# Designing a nanobody against Tse2

The starting nanobody sits across two neighbouring patches of its target, a Tse2 ADP-ribosyltransferase toxin domain-containing protein from Gammaproteobacteria.

Target sequence: MFPKEFFIVPEELFRLGNSTSPKLSNVRQRDVDTTEINGIRVIIANGKGISVFDKEGINESPMTGWVWRFPPNTKPPVGLKMVQDKPHHYCISPMQNMPIDKFKGLLEEMALKATRVFKKEGKVV

Starting design: QVQLQESGGGLVQAGGSLRLSCAASGSISSINEAGWYRQAPGKQRELVAVIVSGQIAYADSVKGRFTISRDNAKNTVYLQMDSLRPEDTAVYYCNAFVRGRGYRDYWGQGTQVTVSS

Structure prediction before any mutation:
């Protein structure tokens, strides 16, 4: 039954990024919902967030890029949680409303817990 | 390294006031974002108030009753809480976000606020 919440990385999870970063802090408009209060953009804690995948999920992607790995039992920084919204897909989500720059900072801390493992190449026949 | 210490919590009757203080210690060149969060028993931690680049945002539940302020000379953040209600009962946590070499997110240990009816 989805969504499922976890306060630890529940299995090894993967993220496509570039050669130097899993690109977690590149928060796009479609990744999260926000509201603005006095010029402050605040992330709404509603389960949306930054996508990561289990092994099947990353292997199914046709995209190319460097694959970054989070080990099982990795503890996200305080303020982040893992939300599984469907099979093979998780979001790294805020635990509570917070300013967008704080969310990005927490994602940069989370990124330090990943290691680059291999480059995923598209297959040409 | 930065340490945050909250003070000013306690027991107060509904309609009363408290002022929370959060003193920062250690080597801080500047605090980019400062704020207060709270966690009631059985609930998730929630945003109360933040100061970001001189601008202030409040959660709707406290707007008009709580006032966040900051004294940069003392590296201290305050939360003035007026017209307190029983639903304000929680542990209040100070948070500071410092941008320097990387991103530094600091939390205090929390101070209990209990509002009796």
């Amino acid at each position: 039954m989805f969504p499922k919440e976890f306060f630890i990385v529940p299995e090894e999870l993967f993220r496509l990024g570039n050669s130097t970063s899993p690109k977690l802090s590149n928060v796009r408009q479609r990744d999260v919902d926000t509201t603005e209060i006095n010029g402050i953009r605040v992330i709404i804690a509603n389960g949306k967030g930054i996508s990561v995948f289990d092994k099947e999920g990353i292997n199914e992607s046709p995209m190319t890029g460097w694959v970054w790995r989070f080990p099982p039992n990795t503890k996200p920084p305080v303020g982040l949680k893992m939300v599984q919204d469907k099979p093979h897909h998780y979001c790294i989500s805020p635990m509570q409303n917070m300013p967008i720059d704080k969310f990005k900072g927490l994602l940069e801390e989370m990124a330090l817990k990943a290691t680059r493992v291999f480059k995923k190449e598209g297959k040409v026949v | 390294q930065v340490q945050l210490q909250e003070s000013g919590g306690g027991l107060v009757q509904a309609g009363g006031s408290l002022r929370l203080s959060c003193a920062a210690s250690g080597s801080i060149s500047s605090i980019n974002e400062a704020g207060w969060y709270r966690q009631a028993p059985g609930k998730q931690r929630e945003l109360v108030a933040v100061i970001v680049s001189g601008q202030i945002a409040y959660a709707d539940s406290v707007k008009g009753r709580f006032t966040i302020s900051r004294d940069n000379a003392k590296n201290t953040v305050y939360l003035q809480m007026d017209s307190l209600r029983p639903e304000d009962t929680a542990v209040y946590y100070c948070n500071a976000f410092v941008r320097g070499r990387g991103y530094r997110d600091y939390w205090g240990q929390g101070t209990q606020v209990t509002v009796s009816s």

Numbering is sequential along each chain, not an antibody scheme. The binder's CDR2 covers the target's Ile37, Ile40 and Pro99, and its framework meets target Gln96 and Asn97. CDR3 faces a helix, where binder Asn95 hydrogen-bonds to target Lys102 and binder Asp105 forms a salt bridge with it. In CDR1, Glu33 lies near the target's Asp101.

All structures and outcomes here come from computation, not from experiments. Each round mutates the best design so far and is compared with it.

## CDR3 at the helix, CDR2 at the strands

Round 1: What do F97L and D105I do in CDR3?

Prediction: They strongly destabilize the complex, leaving no reliable pose. Binder Phe97 only grazed target Asp101, but Asp105 paired with target Lys102, which uncharged isoleucine cannot do. Either mutation could be responsible.

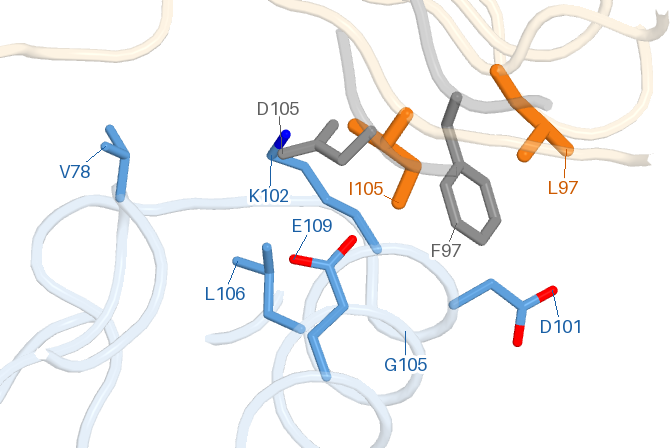
F97L and D105I overlaid on the earlier pose near target Asp101 and Lys102, with old side chains gray, new ones orange and target residues blue. The close-ups each come from a single predicted structure, whose polar contacts are dashed; some don't hold up in repeat predictions, and the text doesn't count them.

Round 2: How do Q55S and Y58G fare in CDR2?

Prediction: Affinity increases, and both are carried forward. Binder Ser55 rests against target Ile40 as glutamine did, and Gly58, like tyrosine, hardly reaches target Ile37. These contacts do not explain the gain.

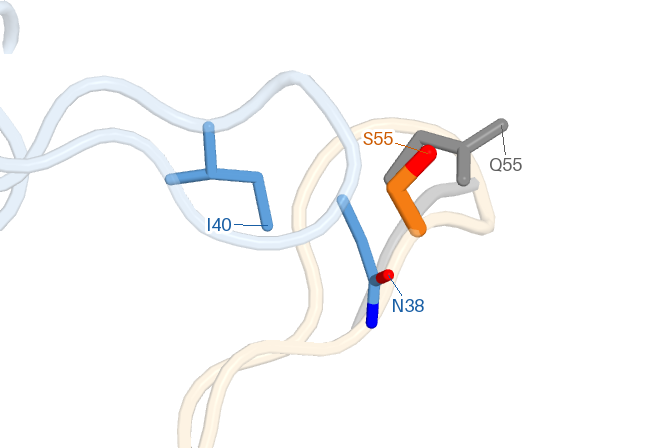
Q55S beside target Asn38 and Ile40.

Round 3: What follows from A57N in CDR2 and N95G at the base of CDR3?

Prediction: The pair is very damaging, and the binder's placement becomes uncertain. Polar asparagine may suit target Ile37 and Ile40 less well than alanine did, while glycine lacks the side chain that hydrogen-bonded to target Lys102.

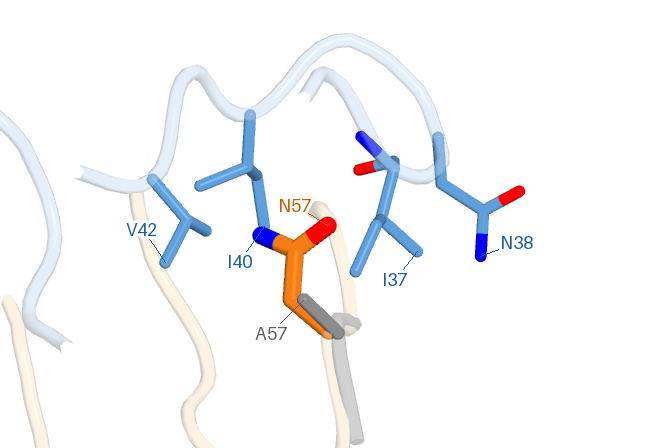
A57N overlaid on the earlier pose, with target Ile37, Ile40 and Val42.

Round 4: What is the effect of N95Y with Y103M?

Prediction: It is strongly negative, with no dependable pose. A bulky ring replaces the binder's hydrogen-bonding Asn95, and a flexible chain replaces the ring that lay against target Gly105 and Glu108. Their effects cannot be separated.

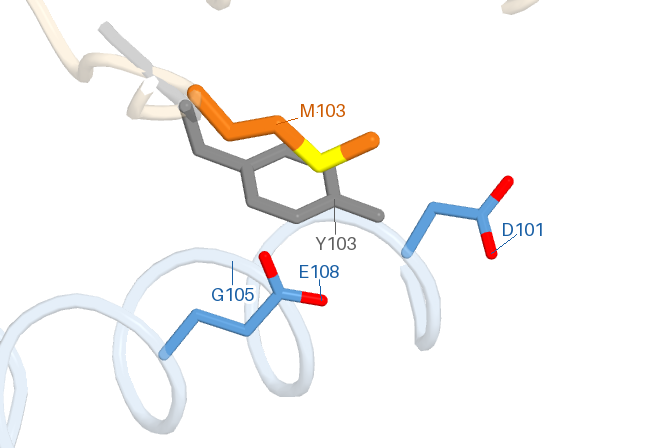
Y103M overlaid on the earlier pose, near target Gly105 and Glu108.

Round 5: What happens with N95R and D105T?

Prediction: Affinity falls sharply and no clear pose emerges. Both of the binder's polar partners for target Lys102 change. Losing a negative charge and adding a positive one plausibly makes this site unwelcoming to lysine.

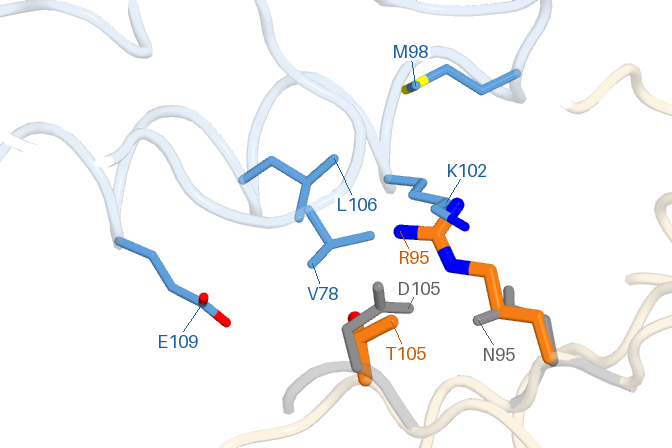
N95R and D105T overlaid on the earlier pose, with target Val78, Lys102 and Leu106.

## CDR2 and the other binding loops

Round 6: How does CDR2 respond to S55Y and I56G?

Prediction: The complex is greatly destabilized and cannot be modelled with confidence. Tyrosine adds bulk beside target Ile40, and glycine may loosen the binder backbone that hydrogen-bonded to target Asn38.

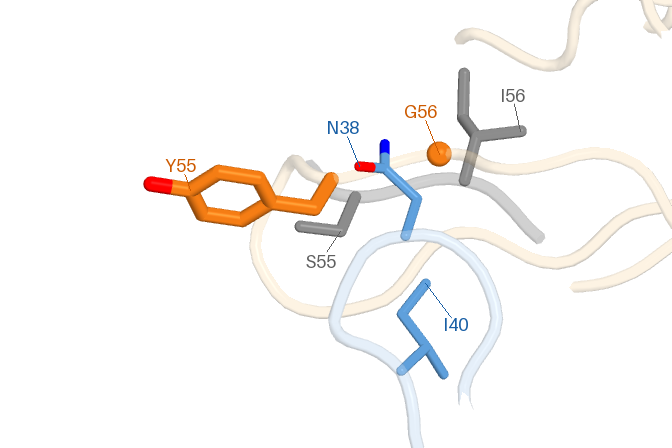
S55Y and I56G beside target Asn38 and Ile40.

Round 7: What comes of S55Q with F97Y?

Prediction: The effect is strongly negative. The restored binder Gln55 still meets target Ile40. However, Tyr97 only skims target Asp101, Lys102 and Gly105, where phenylalanine sat snugly, and binder Asp105 loses its salt bridge. The added hydroxyl may fit poorly, though it is not tested alone.

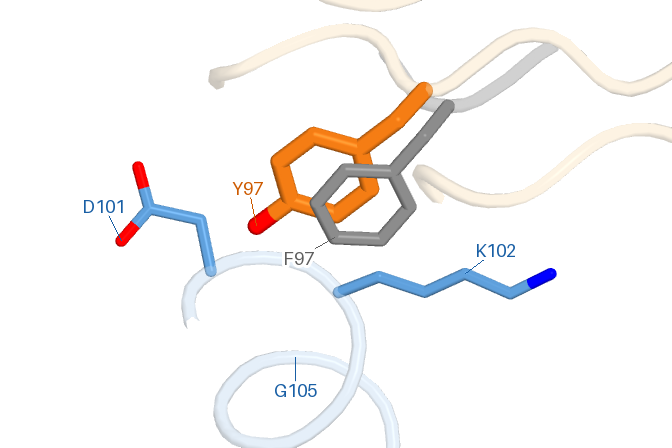
F97Y near target Asp101, Lys102 and Gly105.

Round 8: And F97Y with E33T in CDR1?

Prediction: This is also highly damaging, and the pose is unresolved. Threonine removes a binder negative charge near target Asp101, which should be helpful, so suspicion falls on the Tyr97 shared with round 7.

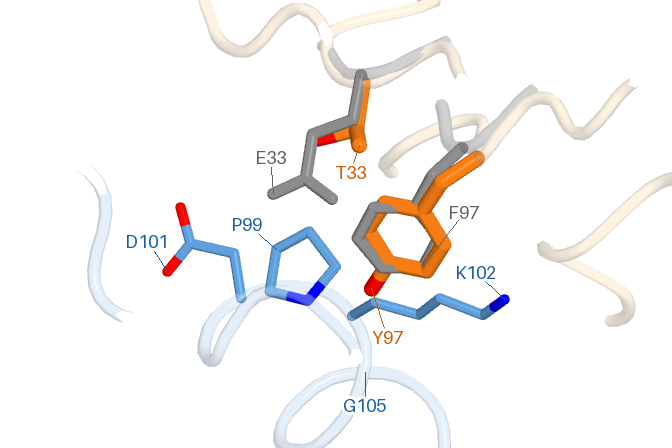
E33T and F97Y with target Pro99, Asp101 and Lys102.

Round 9: What do G58Y in CDR2 and R104P in CDR3 do?

Prediction: Affinity drops steeply, with no trustworthy pose. Binder Gly58 only brushed target Ile37 and Arg104 had no lasting contact, so lost contacts explain little. Proline restricts the backbone and might distort CDR3.

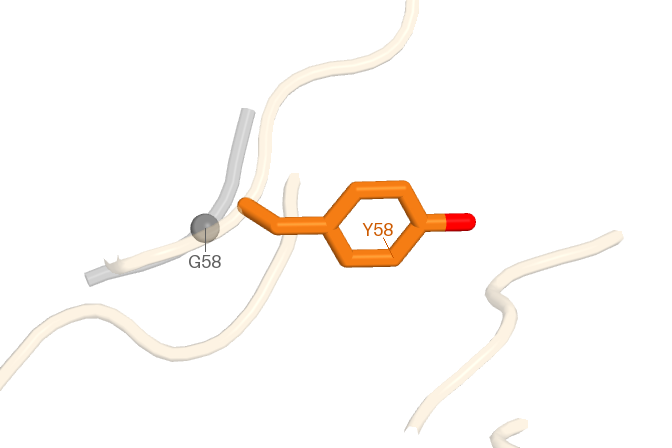
G58Y, with no target residue close enough to draw.

## Around target Pro99 and the helix

Round 10: How do N32R and E33I fare in CDR1?

Prediction: They stabilize the complex, and both are kept. Binder Ile33 retains the contact with target Pro99 and also lies against Asp101 and Lys102, without glutamate's like-charge repulsion. Binder Tyr37 gains a hydrogen bond to the backbone of target Asn97, and binder Phe97 trades target Asp101 for Leu106. Arg32 makes no persistent contact, so Ile33 is the likelier contributor, though neither is isolated.

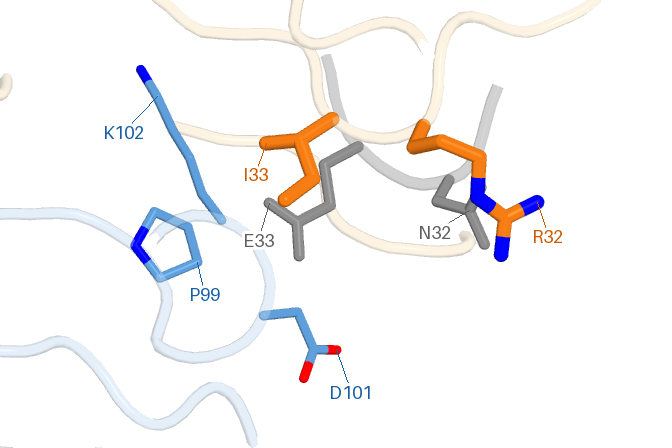
N32R and E33I near target Pro99, Asp101 and Lys102.

Round 11: What results from I33L and F97E?

Prediction: Affinity decreases greatly. Binder Leu33 still meets target Pro99 and Lys102, but Glu97 abandons the ring's contacts with target Lys102, Gly105 and Leu106. Binder Tyr37 and Tyr103 lose their hydrogen bonds, and a new salt bridge from binder Arg32 to target Asp101 does not compensate. A charge probably suits position 97 poorly.

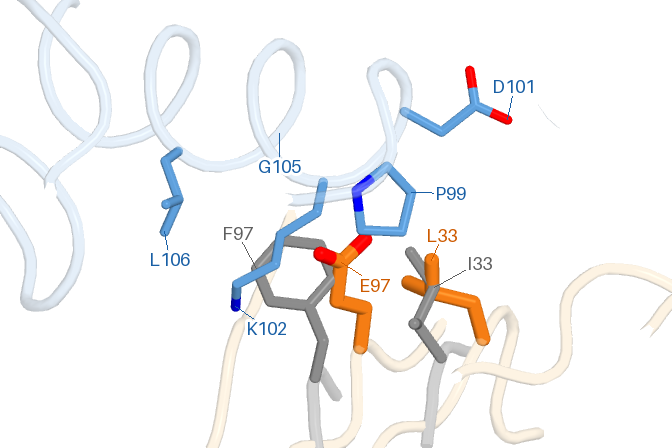
I33L and F97E with target Pro99, Lys102 and Leu106.

Round 12: What about V50F and S55I in CDR2?

Prediction: They are tolerated, with about the same affinity, and are not kept. Binder Phe50 reaches beyond target Pro99 to Ile37, Ile40 and Val42, and Ile55 stays against Ile40. Binder Val52 and Ala57 lose their contacts with that isoleucine, so hydrophobic packing seems merely redistributed.

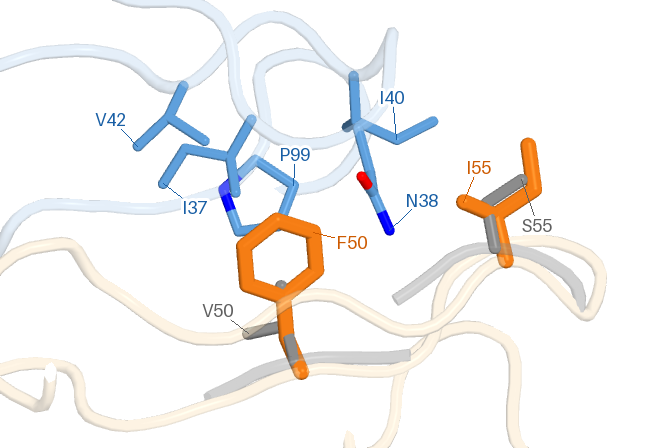
V50F and S55I with target Ile37, Ile40, Val42 and Pro99.

Round 13: What do F97I and G102F do in CDR3?

Prediction: They severely destabilize the complex, and no convincing pose remains. Branched isoleucine may not reproduce the flat ring's fit against target Lys102, Gly105 and Leu106. Phenylalanine also adds bulk where binder Gly102 just grazed target Glu109.

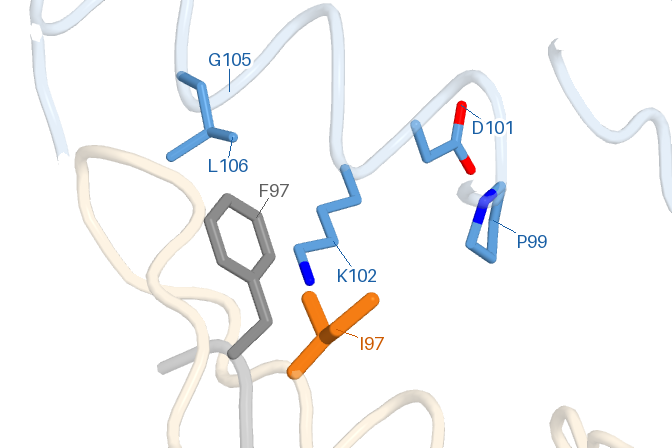
F97I near target Lys102, Gly105 and Leu106.

## The CDR2 flank and the CDR3 loop

Round 14: What does G58Y do alone?

Prediction: It is advantageous and is carried forward. Binder Tyr58 scarcely meets target Ile37, but binder Asp105 now nestles against target Lys102, so the benefit may be indirect. This points toward Q55S as the help in round 2 and R104P as the harm in round 9, although CDR1 has since changed.

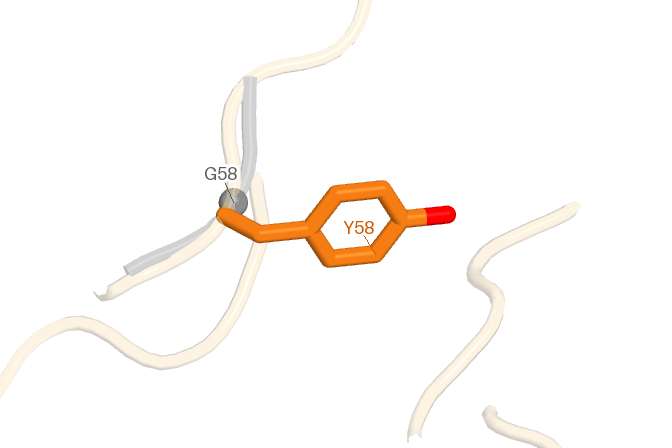
G58Y, with no target residue near enough to show.

Round 15: What is the effect of D105M?

Prediction: It is strongly negative, and the binder has no well-defined pose. Binder Asp105 touched target Val78 and formed the salt bridge with Lys102. Methionine offers packing but no charge, so this lone mutation suggests that the charge matters, consistent with rounds 1 and 5.

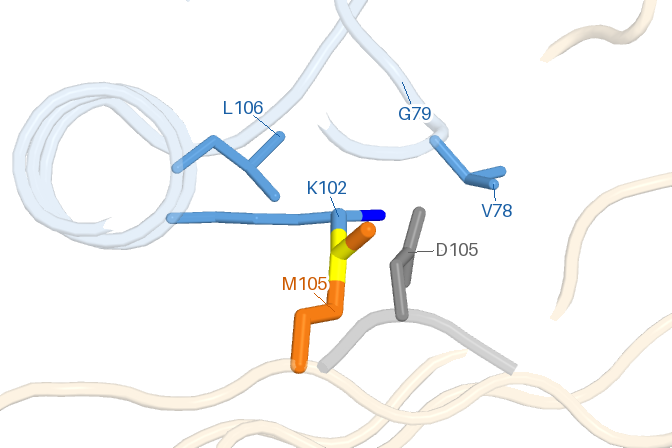
D105M with target Val78, Lys102 and Leu106.

Round 16: How does Y103Q fare?

Prediction: Affinity decreases. Binder Tyr103 lay against target Gly105 and Glu109, with a backbone hydrogen bond to the latter, whereas glutamine only brushes Glu109. Binder Tyr37 also loses its hydrogen bond. New salt bridges from binder Arg32 and Arg104 to target Asp101 and Glu108, respectively, do not offset the losses. The ring probably helps seat the loop on the helix.

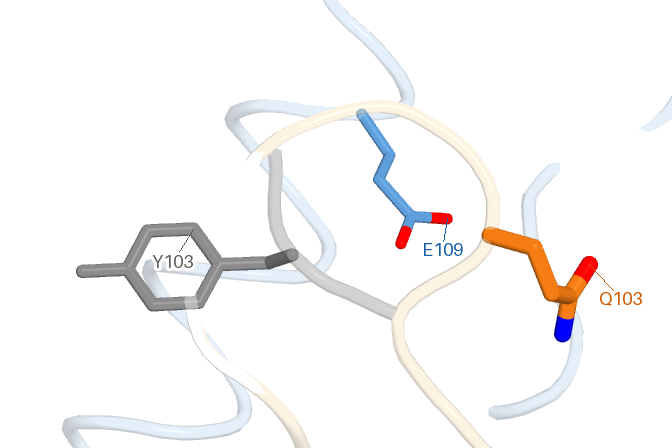
Y103Q beside target Glu109, with the old binder overlaid on the new pose.

Round 17: What follows from I56W and A57I?

Prediction: Together they are very damaging. Binder Trp56 keeps the backbone hydrogen bond to target Asn38, and Ile57 adds target Val42 to its Ile37 and Ile40 contacts, but binder Val50 leaves target Pro99. The extra bulk may shift CDR2, though the contacts hardly explain so large a loss.

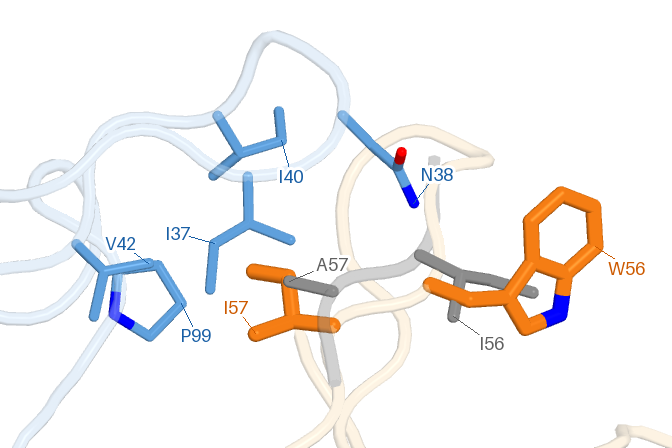
I56W and A57I with target Ile37, Asn38, Ile40 and Val42.

Round 18: What does G102N do?

Prediction: The complex is greatly destabilized. Binder Asn102 makes fuller contact with target Glu109, but binder Tyr37 loses its hydrogen bond and Asp105 its close packing against target Lys102. Glycine may permit a loop shape that larger residues disturb.

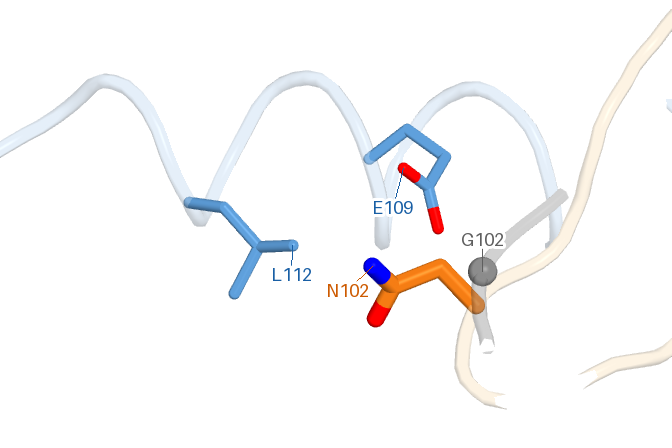
G102N near target Glu109 and Leu112.

## What the target wants

The best design overall comes from round 14 and differs from the start by N32R, E33I and Q55S. Its interface is modelled with confidence, and its predicted affinity is far higher.

Final design: QVQLQESGGGLVQAGGSLRLSCAASGSISSIRIAGWYRQAPGKQRELVAVIVSGSIAYADSVKGRFTISRDNAKNTVYLQMDSLRPEDTAVYYCNAFVRGRGYRDYWGQGTQVTVSS

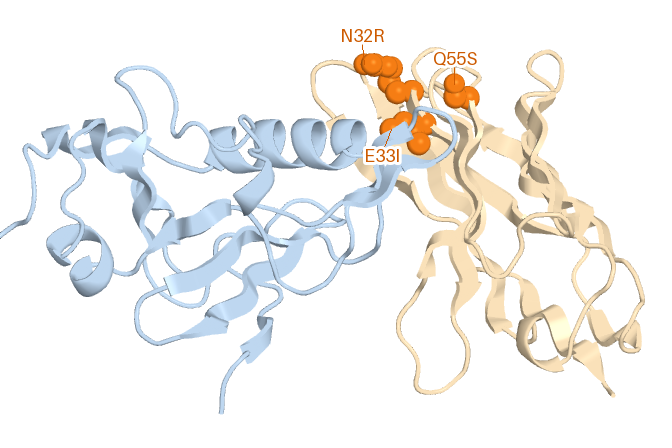
The final complex, with the target pale blue, the binder pale orange and side chains that differ from the start as orange spheres.

At the helix, the predictions favor a negative charge at binder position 105 for target Lys102, an aromatic Tyr103 against target Gly105 and Glu109, and glycine at binder position 102. They also favor keeping the binder's hydrogen-bonding Asn95 and nonpolar Phe97, although these were only changed alongside other residues.

Near target Pro99 and Asp101, they favor an uncharged, hydrophobic residue at binder position 33. Over target Ile37 and Ile40, compact binder residues such as Val52, Ser55 and Ala57 do well, with Tyr58 alongside. The binder's Ile56 backbone and framework Tyr37 add hydrogen bonds to target Asn38 and Asn97, respectively.

The predictions argue against removing the partners of target Lys102, enlarging binder positions 56 and 57 together, and probably placing proline at binder position 104. Extra contacts bring no predicted gain here when they displace existing ones.